# Designing an antibody Fv against Cupin

Target, Cupin: MKAGTGQAEVRSFGKPDEVREFPNGKLELLQVGGTVIGRATFKPGWRWSTSIQPLVGTKSCEAPHFQYHVAGRIHVVMDDGKEFDCGPGDVSLLPEGHDAWVIGDEPAVVVDFQGMADYAKNNL

Starting Fv, with VH and VL each numbered sequentially: VH: EVQLEESGPELVKPGASVKISCKASGYSITNSHMNWLRQKPGQGLEWIGWVFDSTTLYNEKFKDKATLTADTSSSIVYMHLSSLTSDDNAVYFCTRSDFRDPRDYWGEGTLLTVSS VL: DILMTQTPLSLPVSLGDQASISCRSSQSLVNVYGINPLEWYLQKPGQSPTLLIYKASKRISGVPDRFSGSGSGTDFTLKISRVEAEDLGVYYCFQLLNMQYTFGAGTKLEVK

Structure prediction before any mutation:
């Protein structure tokens, strides 16, 4: 998808197009240049398996992510067992099939360039 | 091999409480959803809830009936059922779900009989 | 709550026939990932249920390929292309959306 080929746009997470709340966190969504950008905030105690899994019913997160990590730290476990931590300044590319949770007592904040709206908007 | 061993049959009086256990062998229950379900005689399945470490989720129908706990060091989960009536006569199953294995594992079931 | 309606409740067949079992939900099961958290279970007489199909259409390892799941949204189907004696029992659909996990009432597959 080629964003921004016609007009300059500025959008702010101070005025999101959608806010989705879930246990121990929230996701703020913006449409910019034909794409959807998310900012997720995860409180300590957030884990995909307990906070999101009840909503979606899959065994692991099926959304691929392309993320910039703004604050806090997140541990990731892939379905194949590969593990790693992500912290401030990191850029991560996660394929589908993973679990993740906040490490420590500080909230984690990420900007997601491949949000659920992209996944949910797949029109053949 | 992964096995789920439920406690044996229970025969109780109306108004009593019971605690049913499910022990996992060959597998740690850390990082697993441990579910409980019931099946009344001649009827279908109902989901009661799950426990994942210290986090629980309950079917709203059972929120005042069931309490789920886990002892992860012993790999045992428990279901406490209160204020029993004959409507609670059923076989109660525990199951394990893990994101790394699409297969689920099921206990053999615990028969609960509430008789006056 | 999400209601799951299975039809038929009883399905008499001759061995070797194709069988088709329907499951309908009171609301769409498509989650934010575009996945339907819909499962099919078989409970053989005197046994615990076993998982056959997850995500509406994915077979569990070891489940014969004569079993296939299909559908999306509100309408789901389990097909058995050639029924064998080991396939007899009660089939349940189960949905895992929005913290509201519910079973269908079951379909008993039995010999005519």

All structures and binding outcomes described here were computed rather than measured.

## Around the target's Val56 and Gly57

The first variant changed VH Phe52 to Tyr and VL Pro37 to Leu. Phe52, in CDR-H2, lay against the target's Arg47, Ser49 and Thr50, while Pro37, in CDR-L1, rested on target Val56 and Gly57. The model output for this pair was severely impaired binding, and the starting design remained the template, the best design so far and the basis for the next variant. No reliable complex emerged. Tyrosine adds a hydroxyl, and leucine replaces a rigid ring with a longer side chain, but their effects could not be separated.

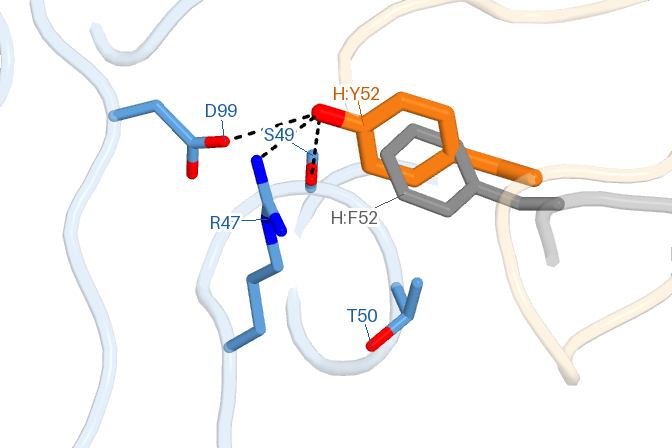
VH Phe52 to Tyr near target Arg47, Ser49 and Thr50, with the old side chain gray, the new one orange and target residues blue. Dashes in these pictures mark polar contacts in a single prediction; the description keeps to bonds found in a majority of the models.

Next came VL Leu96 to Tyr in CDR-L3. The leucine touched target Gly57 and shared a main-chain hydrogen bond with it. The predicted interface after this mutation was much less stable, and the template was kept. The variant could not be placed on the target with confidence. Glycine lets a partner approach its backbone closely, and an aromatic ring may have been too large for that approach.

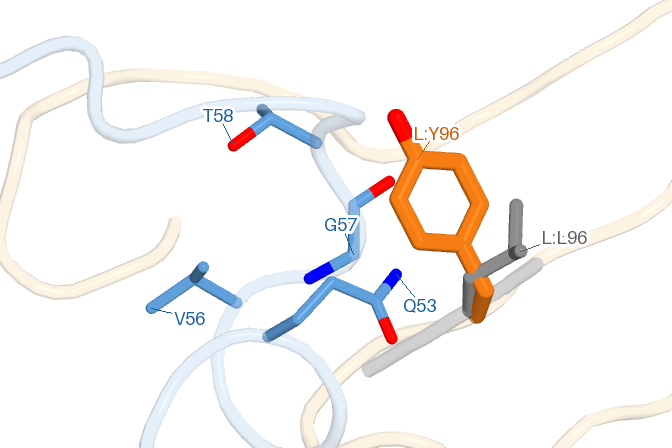
VL Leu96 to Tyr, overlaid on the template's pose, near target Val56, Gly57 and Thr58.

Another variant changed only VL Pro37 to Met, replacing the ring that lay on target Val56 and Gly57. With this mutation, the modelled association deteriorated sharply, so it was dropped. The binding orientation was uncertain. Both leucine and methionine are hydrophobic, so hydrophobicity alone was probably insufficient here. Proline's compact shape, or its restraint on the loop backbone, may have been what mattered.

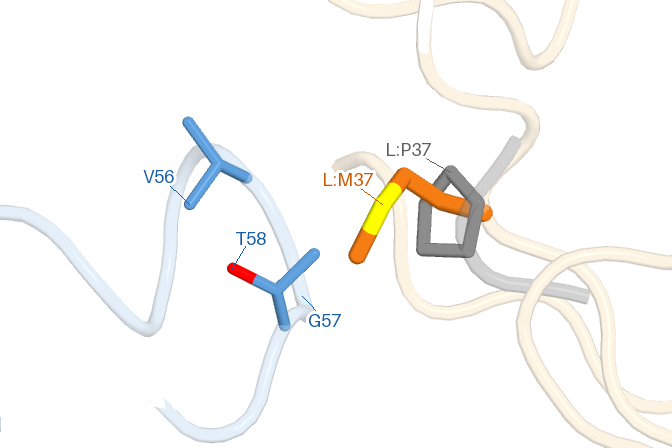
VL Pro37 to Met, overlaid on the template's pose, near target Val56, Gly57 and Thr58.

## CDR-H3 and the neighboring VL loops

In CDR-H3, VH Asp98 was changed to Ser. The aspartate only grazed target Lys59. The predicted effect on binding was favorable, and this variant became the template. Serine made equally little contact with Lys59, so the contacts did not explain the gain. Removing a charge may have helped the loop settle into its bound shape.

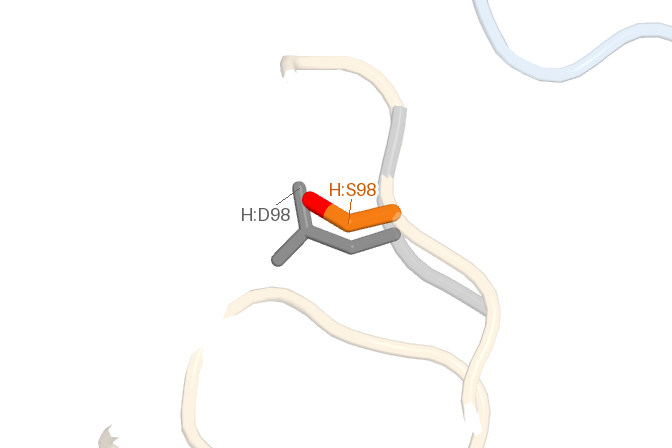
VH Asp98 to Ser, with no target residue close enough to be drawn.

On this template, VH Ser97 to Tyr was combined with VL Leu96 to Thr. Ser97 was at the limit of contact with target Lys59, and Leu96 still leaned on target Gly57. The model indicated greatly impaired binding, and neither mutation was retained. It found no convincing bound arrangement. Tyrosine could have crowded the base of CDR-H3, or the shorter, more polar threonine could have covered Gly57 poorly.

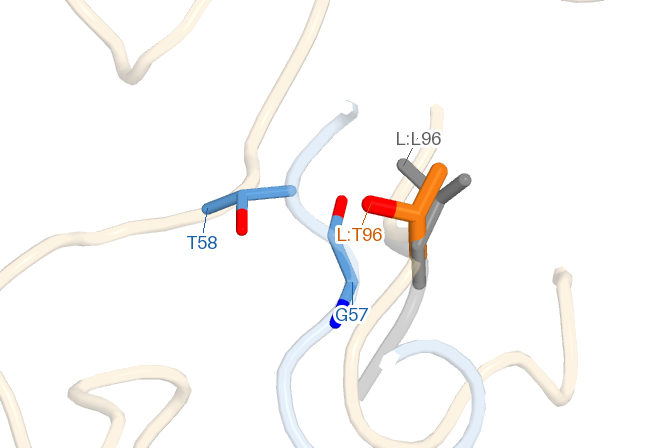
VL Leu96 to Thr, overlaid on the template's pose, near target Gly57 and Thr58.

Two CDR-L1 mutations followed, VL Asn31 to Ile and VL Gly34 to Ile. Asn31 touched target Val56 and hydrogen-bonded to its backbone, whereas Gly34 had no consistent target contact. The resulting interface was predicted to be far less stable, and the template stood. The new contacts could not be established. An isoleucine side chain cannot supply asparagine's hydrogen bond, and its branching restricts backbone angles that glycine adopts easily. Either change might have disturbed the loop.

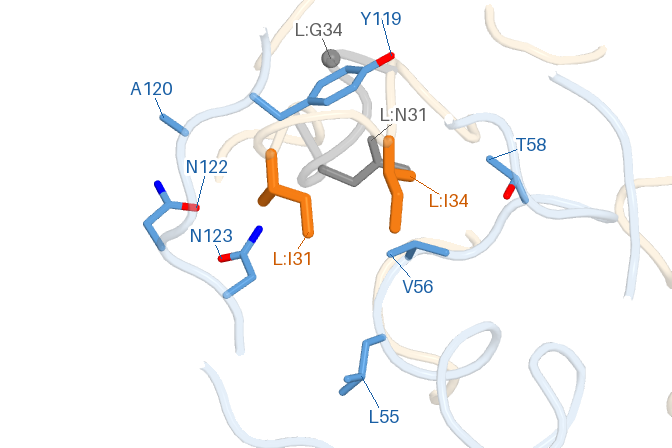
VL Asn31 to Ile and Gly34 to Ile, overlaid on the template's pose, near target Val56, Thr58, Tyr119 and Asn122.

In CDR-L3, VL Asn98 was changed to Ser. Its main chain was hydrogen-bonded to the main chain of target Pro54 and Leu55. With serine, the association seemed to deteriorate badly in the prediction, and the mutation was discarded. The complex was poorly defined. Serine has the same backbone groups, so the listed bonding partners alone could not account for the loss. The asparagine side chain may have held the loop in the shape those bonds required.

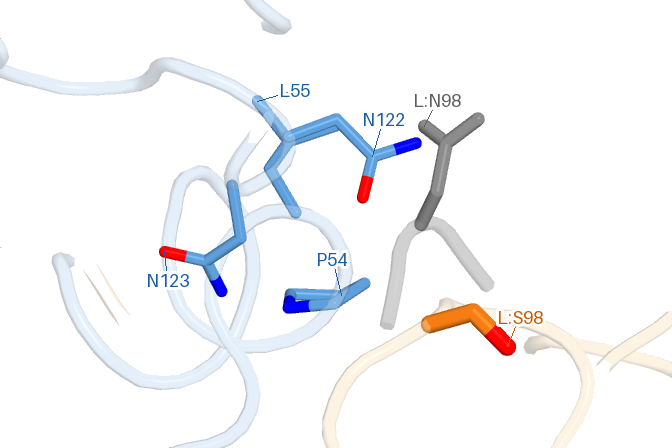
VL Asn98 to Ser near target Pro54, Leu55, Asn122 and Asn123.

The next variant paired VH Ser54 to Thr in CDR-H2 with VH Asp104 to Glu in CDR-H3. Neither old residue contacted the target steadily in the template, although Asp104 had formed a salt bridge with target Lys59 in the starting design. The computed effect was favorable, and both mutations were carried forward. Thr54 still made no lasting contact, while Glu104 formed a salt bridge with Lys59. Glutamate's extra methylene plausibly brought the negative charge within reach, though a contribution from threonine could not be excluded.

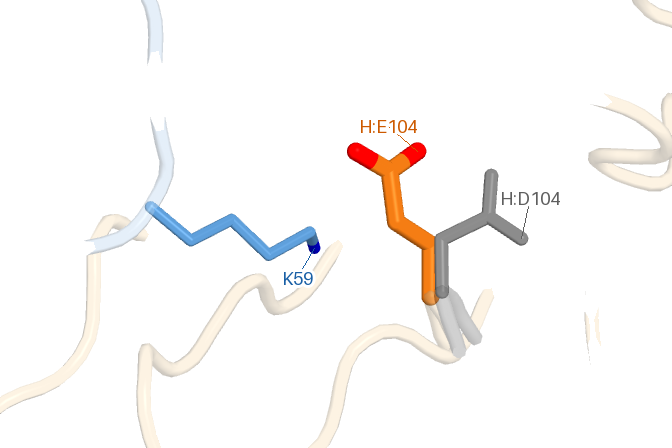
VH Asp104 to Glu beside target Lys59.

## The helical surface at Thr50 and Pro54, and the CDR3 loops

VH Leu57, in CDR-H2, was changed to Arg. The leucine sat against target Pro54. The model returned strongly impaired binding, so leucine stayed. No dependable placement was found for the variant. A proline ring offers a nonpolar surface, which probably suited leucine better than a long, charged side chain that is costly to remove from water.

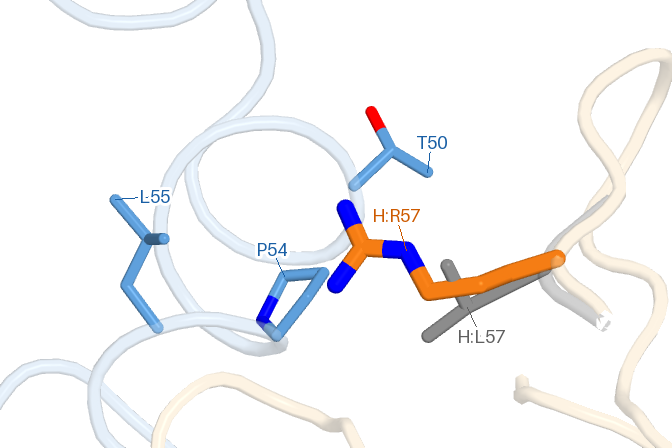
VH Leu57 to Arg, overlaid on the template's pose, near target Thr50, Pro54 and Leu55.

VH Asn31 to Asp was then combined with VH Phe52 to Tyr. This Asn31, in CDR-H1, hydrogen-bonded to target Arg47, and Phe52 covered target Arg47, Ser49 and Thr50. The modelled interface after these mutations was far less stable, and the template was unchanged. Tyr52 kept the ring's contacts and added a hydrogen bond to Arg47, but Asp31 hardly reached that arginine despite its complementary charge. Elsewhere, VH Arg100 lost its hydrogen bond to the backbone of target Asp79 and its contact with target Gly81. A local gain may therefore have come with a wider shift in fit. Tyr52 had now appeared in two poorly predicted variants, but never alone.

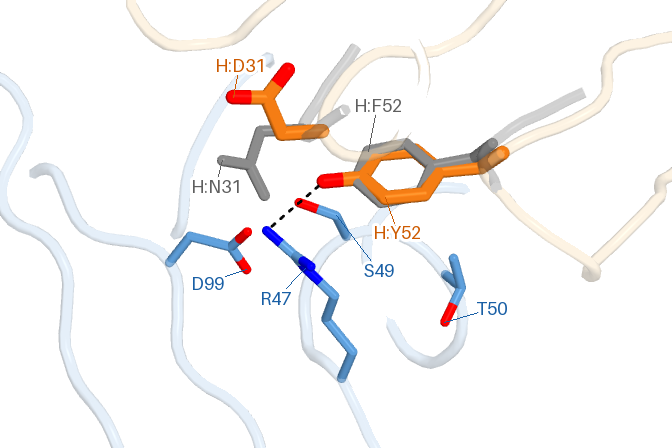
VH Phe52 to Tyr and Asn31 to Asp near target Arg47, Ser49 and Thr50.

Another pair was VH Phe99 to Lys and VL Asn98 to Phe. Phe99, in CDR-H3, nestled among target Lys59, Ser60, Val77, Asp79 and Asp99, and VL Asn98 made its main-chain bonds to target Pro54 and Leu55. With these mutations, the predicted association deteriorated steeply, and both were rejected. No trustworthy structure of the complex resulted. Lysine might seem suited to two nearby aspartates, but it lacks the ring's broad surface and could be repelled by Lys59. Replacing Asn98 might also have sufficed, as it had with serine.

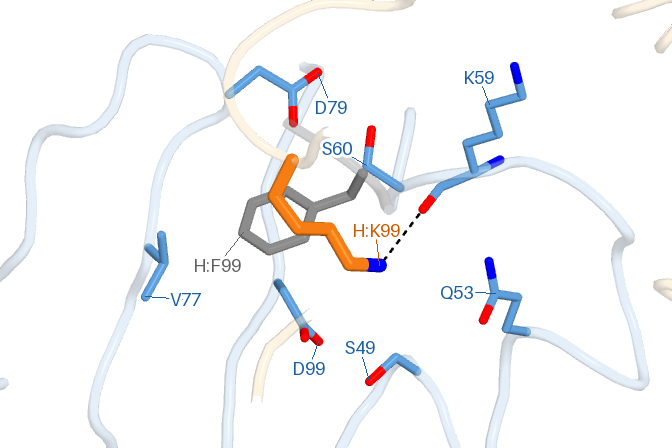
VH Phe99 to Lys near target Lys59, Ser60, Val77, Asp79 and Asp99.

VH Arg103 to Asp was tried with VL Met99 to Phe. Arg103, in CDR-H3, merely brushed target Lys59. Met99, in CDR-L3, lay over target Pro54 and Leu55 and formed a main-chain hydrogen bond with Pro54. The predicted effect was highly detrimental, leaving the template in place. The bound position remained unresolved. A rigid ring may have fitted the helix less well than flexible methionine, or the charge reversal may have reshaped CDR-H3.

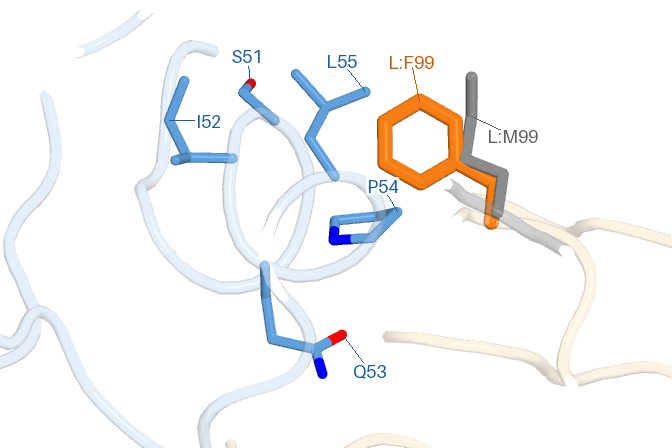
VL Met99 to Phe, overlaid on the template's pose, near target Gln53, Pro54 and Leu55.

## The Lys59–Glu62 loop and the flanking contacts

The next variant changed VL Asn36 to Ser in CDR-L1 and VL Lys55 to Asn in CDR-L2. Asn36 had no regular target contact, while Lys55 lay against target Glu62 and formed a salt bridge with it. The model output was improved binding, and the variant became the template. Ser36 made no steady contact either, and Asn55 only skimmed target Thr58. New contacts appeared elsewhere: VL Glu39 formed a salt bridge with target Lys59, VH Pro102 rested against the same lysine, and VL Val32 reached target Asn123. Removing a positive charge may have eased the entry of Lys59, though neither mutation could be credited alone. The lesson was that a salt bridge can be expendable when the rest of the interface adjusts.

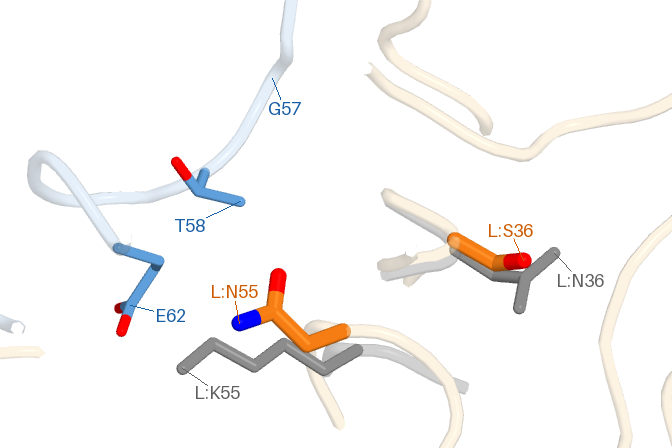
VL Lys55 to Asn and Asn36 to Ser near target Gly57, Thr58 and Glu62.

VH Phe52 was then changed by itself to Asn, removing the ring from target Arg47, Ser49 and Thr50. The computed interface was less stable, so phenylalanine was kept. Asn52 scarcely touched Thr50. VH His33, Trp50 and Phe99 also lost packing against target Gln53, Thr50 and Ser60, respectively. In exchange, VL Leu96 and Tyr101 gained hydrogen bonds to the backbone of target Gly57 and Pro54, respectively, which apparently did not compensate. Although this target patch is polar, it seemed to need broad coverage more than a small polar partner.

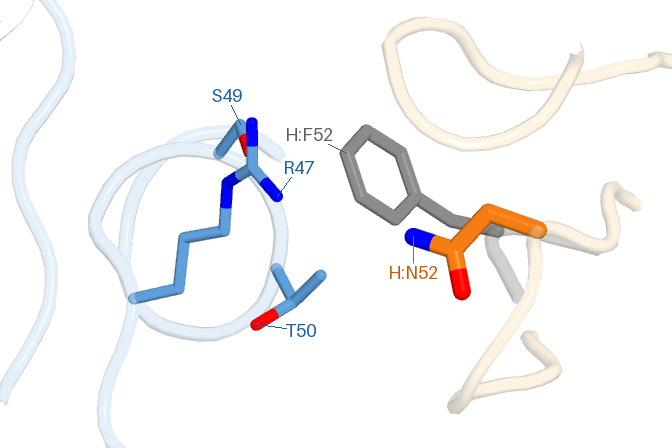
VH Phe52 to Asn near target Arg47, Ser49 and Thr50.

VL Val32 to Ser was combined with VL Glu39 to Phe, both in CDR-L1. Val32 contacted target Tyr119, Asn122 and Asn123, and its backbone hydrogen-bonded to Asn122. Glu39 held the salt bridge with target Lys59. With this pair, the association was predicted to deteriorate greatly, and the template was retained. The model could not settle on a bound structure. Serine offers less nonpolar surface than valine, and phenylalanine cannot balance lysine's charge, so either could have been responsible.

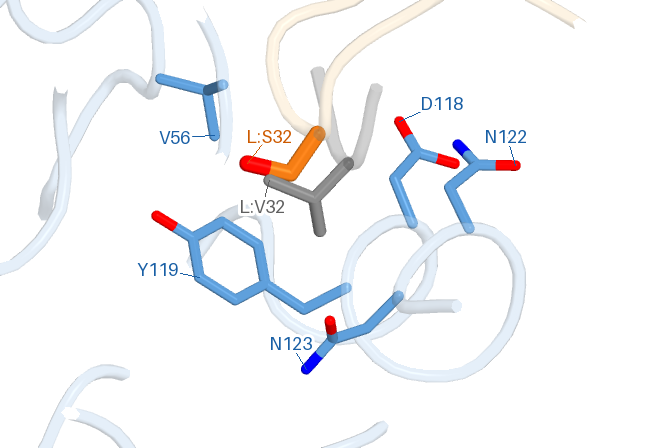
VL Val32 to Ser, overlaid on the template's pose, near target Tyr119, Asn122 and Asn123.

## What Cupin asks of a binder

The best design carried VH Ser54 to Thr, Asp98 to Ser and Asp104 to Glu, together with VL Asn36 to Ser and Lys55 to Asn. It was predicted to bind far better than the starting design, with a confidently modelled interface.

Its sequence: VH: EVQLEESGPELVKPGASVKISCKASGYSITNSHMNWLRQKPGQGLEWIGWVFDTTTLYNEKFKDKATLTADTSSSIVYMHLSSLTSDDNAVYFCTRSSFRDPREYWGEGTLLTVSS VL: DILMTQTPLSLPVSLGDQASISCRSSQSLVNVYGISPLEWYLQKPGQSPTLLIYNASKRISGVPDRFSGSGSGTDFTLKISRVEAEDLGVYYCFQLLNMQYTFGAGTKLEVK

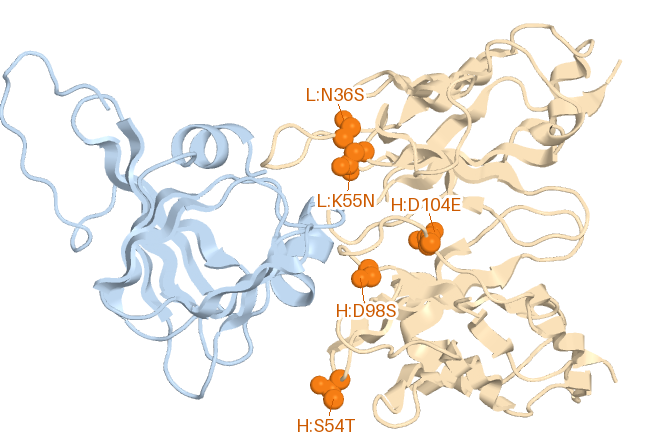
The final complex, with the target pale blue, the binder pale orange and side chains that differ from the start as orange spheres.

None of the five new residues was among the main final contacts, not even VH Glu104. The predictions thus favored modest changes around a preserved core.

On the VH side, they favored aromatic coverage of target Arg47, Ser49 and Thr50 by Phe52, and a nonpolar Leu57 beside Trp50 on target Pro54. The best design also kept Asn31 bonded to target Arg47, the Phe99 ring against target Ser60, Val77, Asp79 and Asp99, and Arg100 bonded to the backbone of target Asp79.

On the VL side, they favored a close fit along target Pro54 to Gly57: compact Pro37, aliphatic Leu96, and Asn31, Asn98 and Met99 placed to bond with the target's backbone. Val32 covered target Tyr119, Asn122 and Asn123, while Tyr33, never varied, bonded to target Trp48. Target Lys59 appeared to want an acidic partner, finally VL Glu39, whereas the salt bridge to target Glu62 was dispensable.

The single mutations argued most clearly against longer or bulkier side chains at VL 37 and 96, serine at VL 98, a positive charge at VH 57, and a small polar residue in place of the ring at VH 52.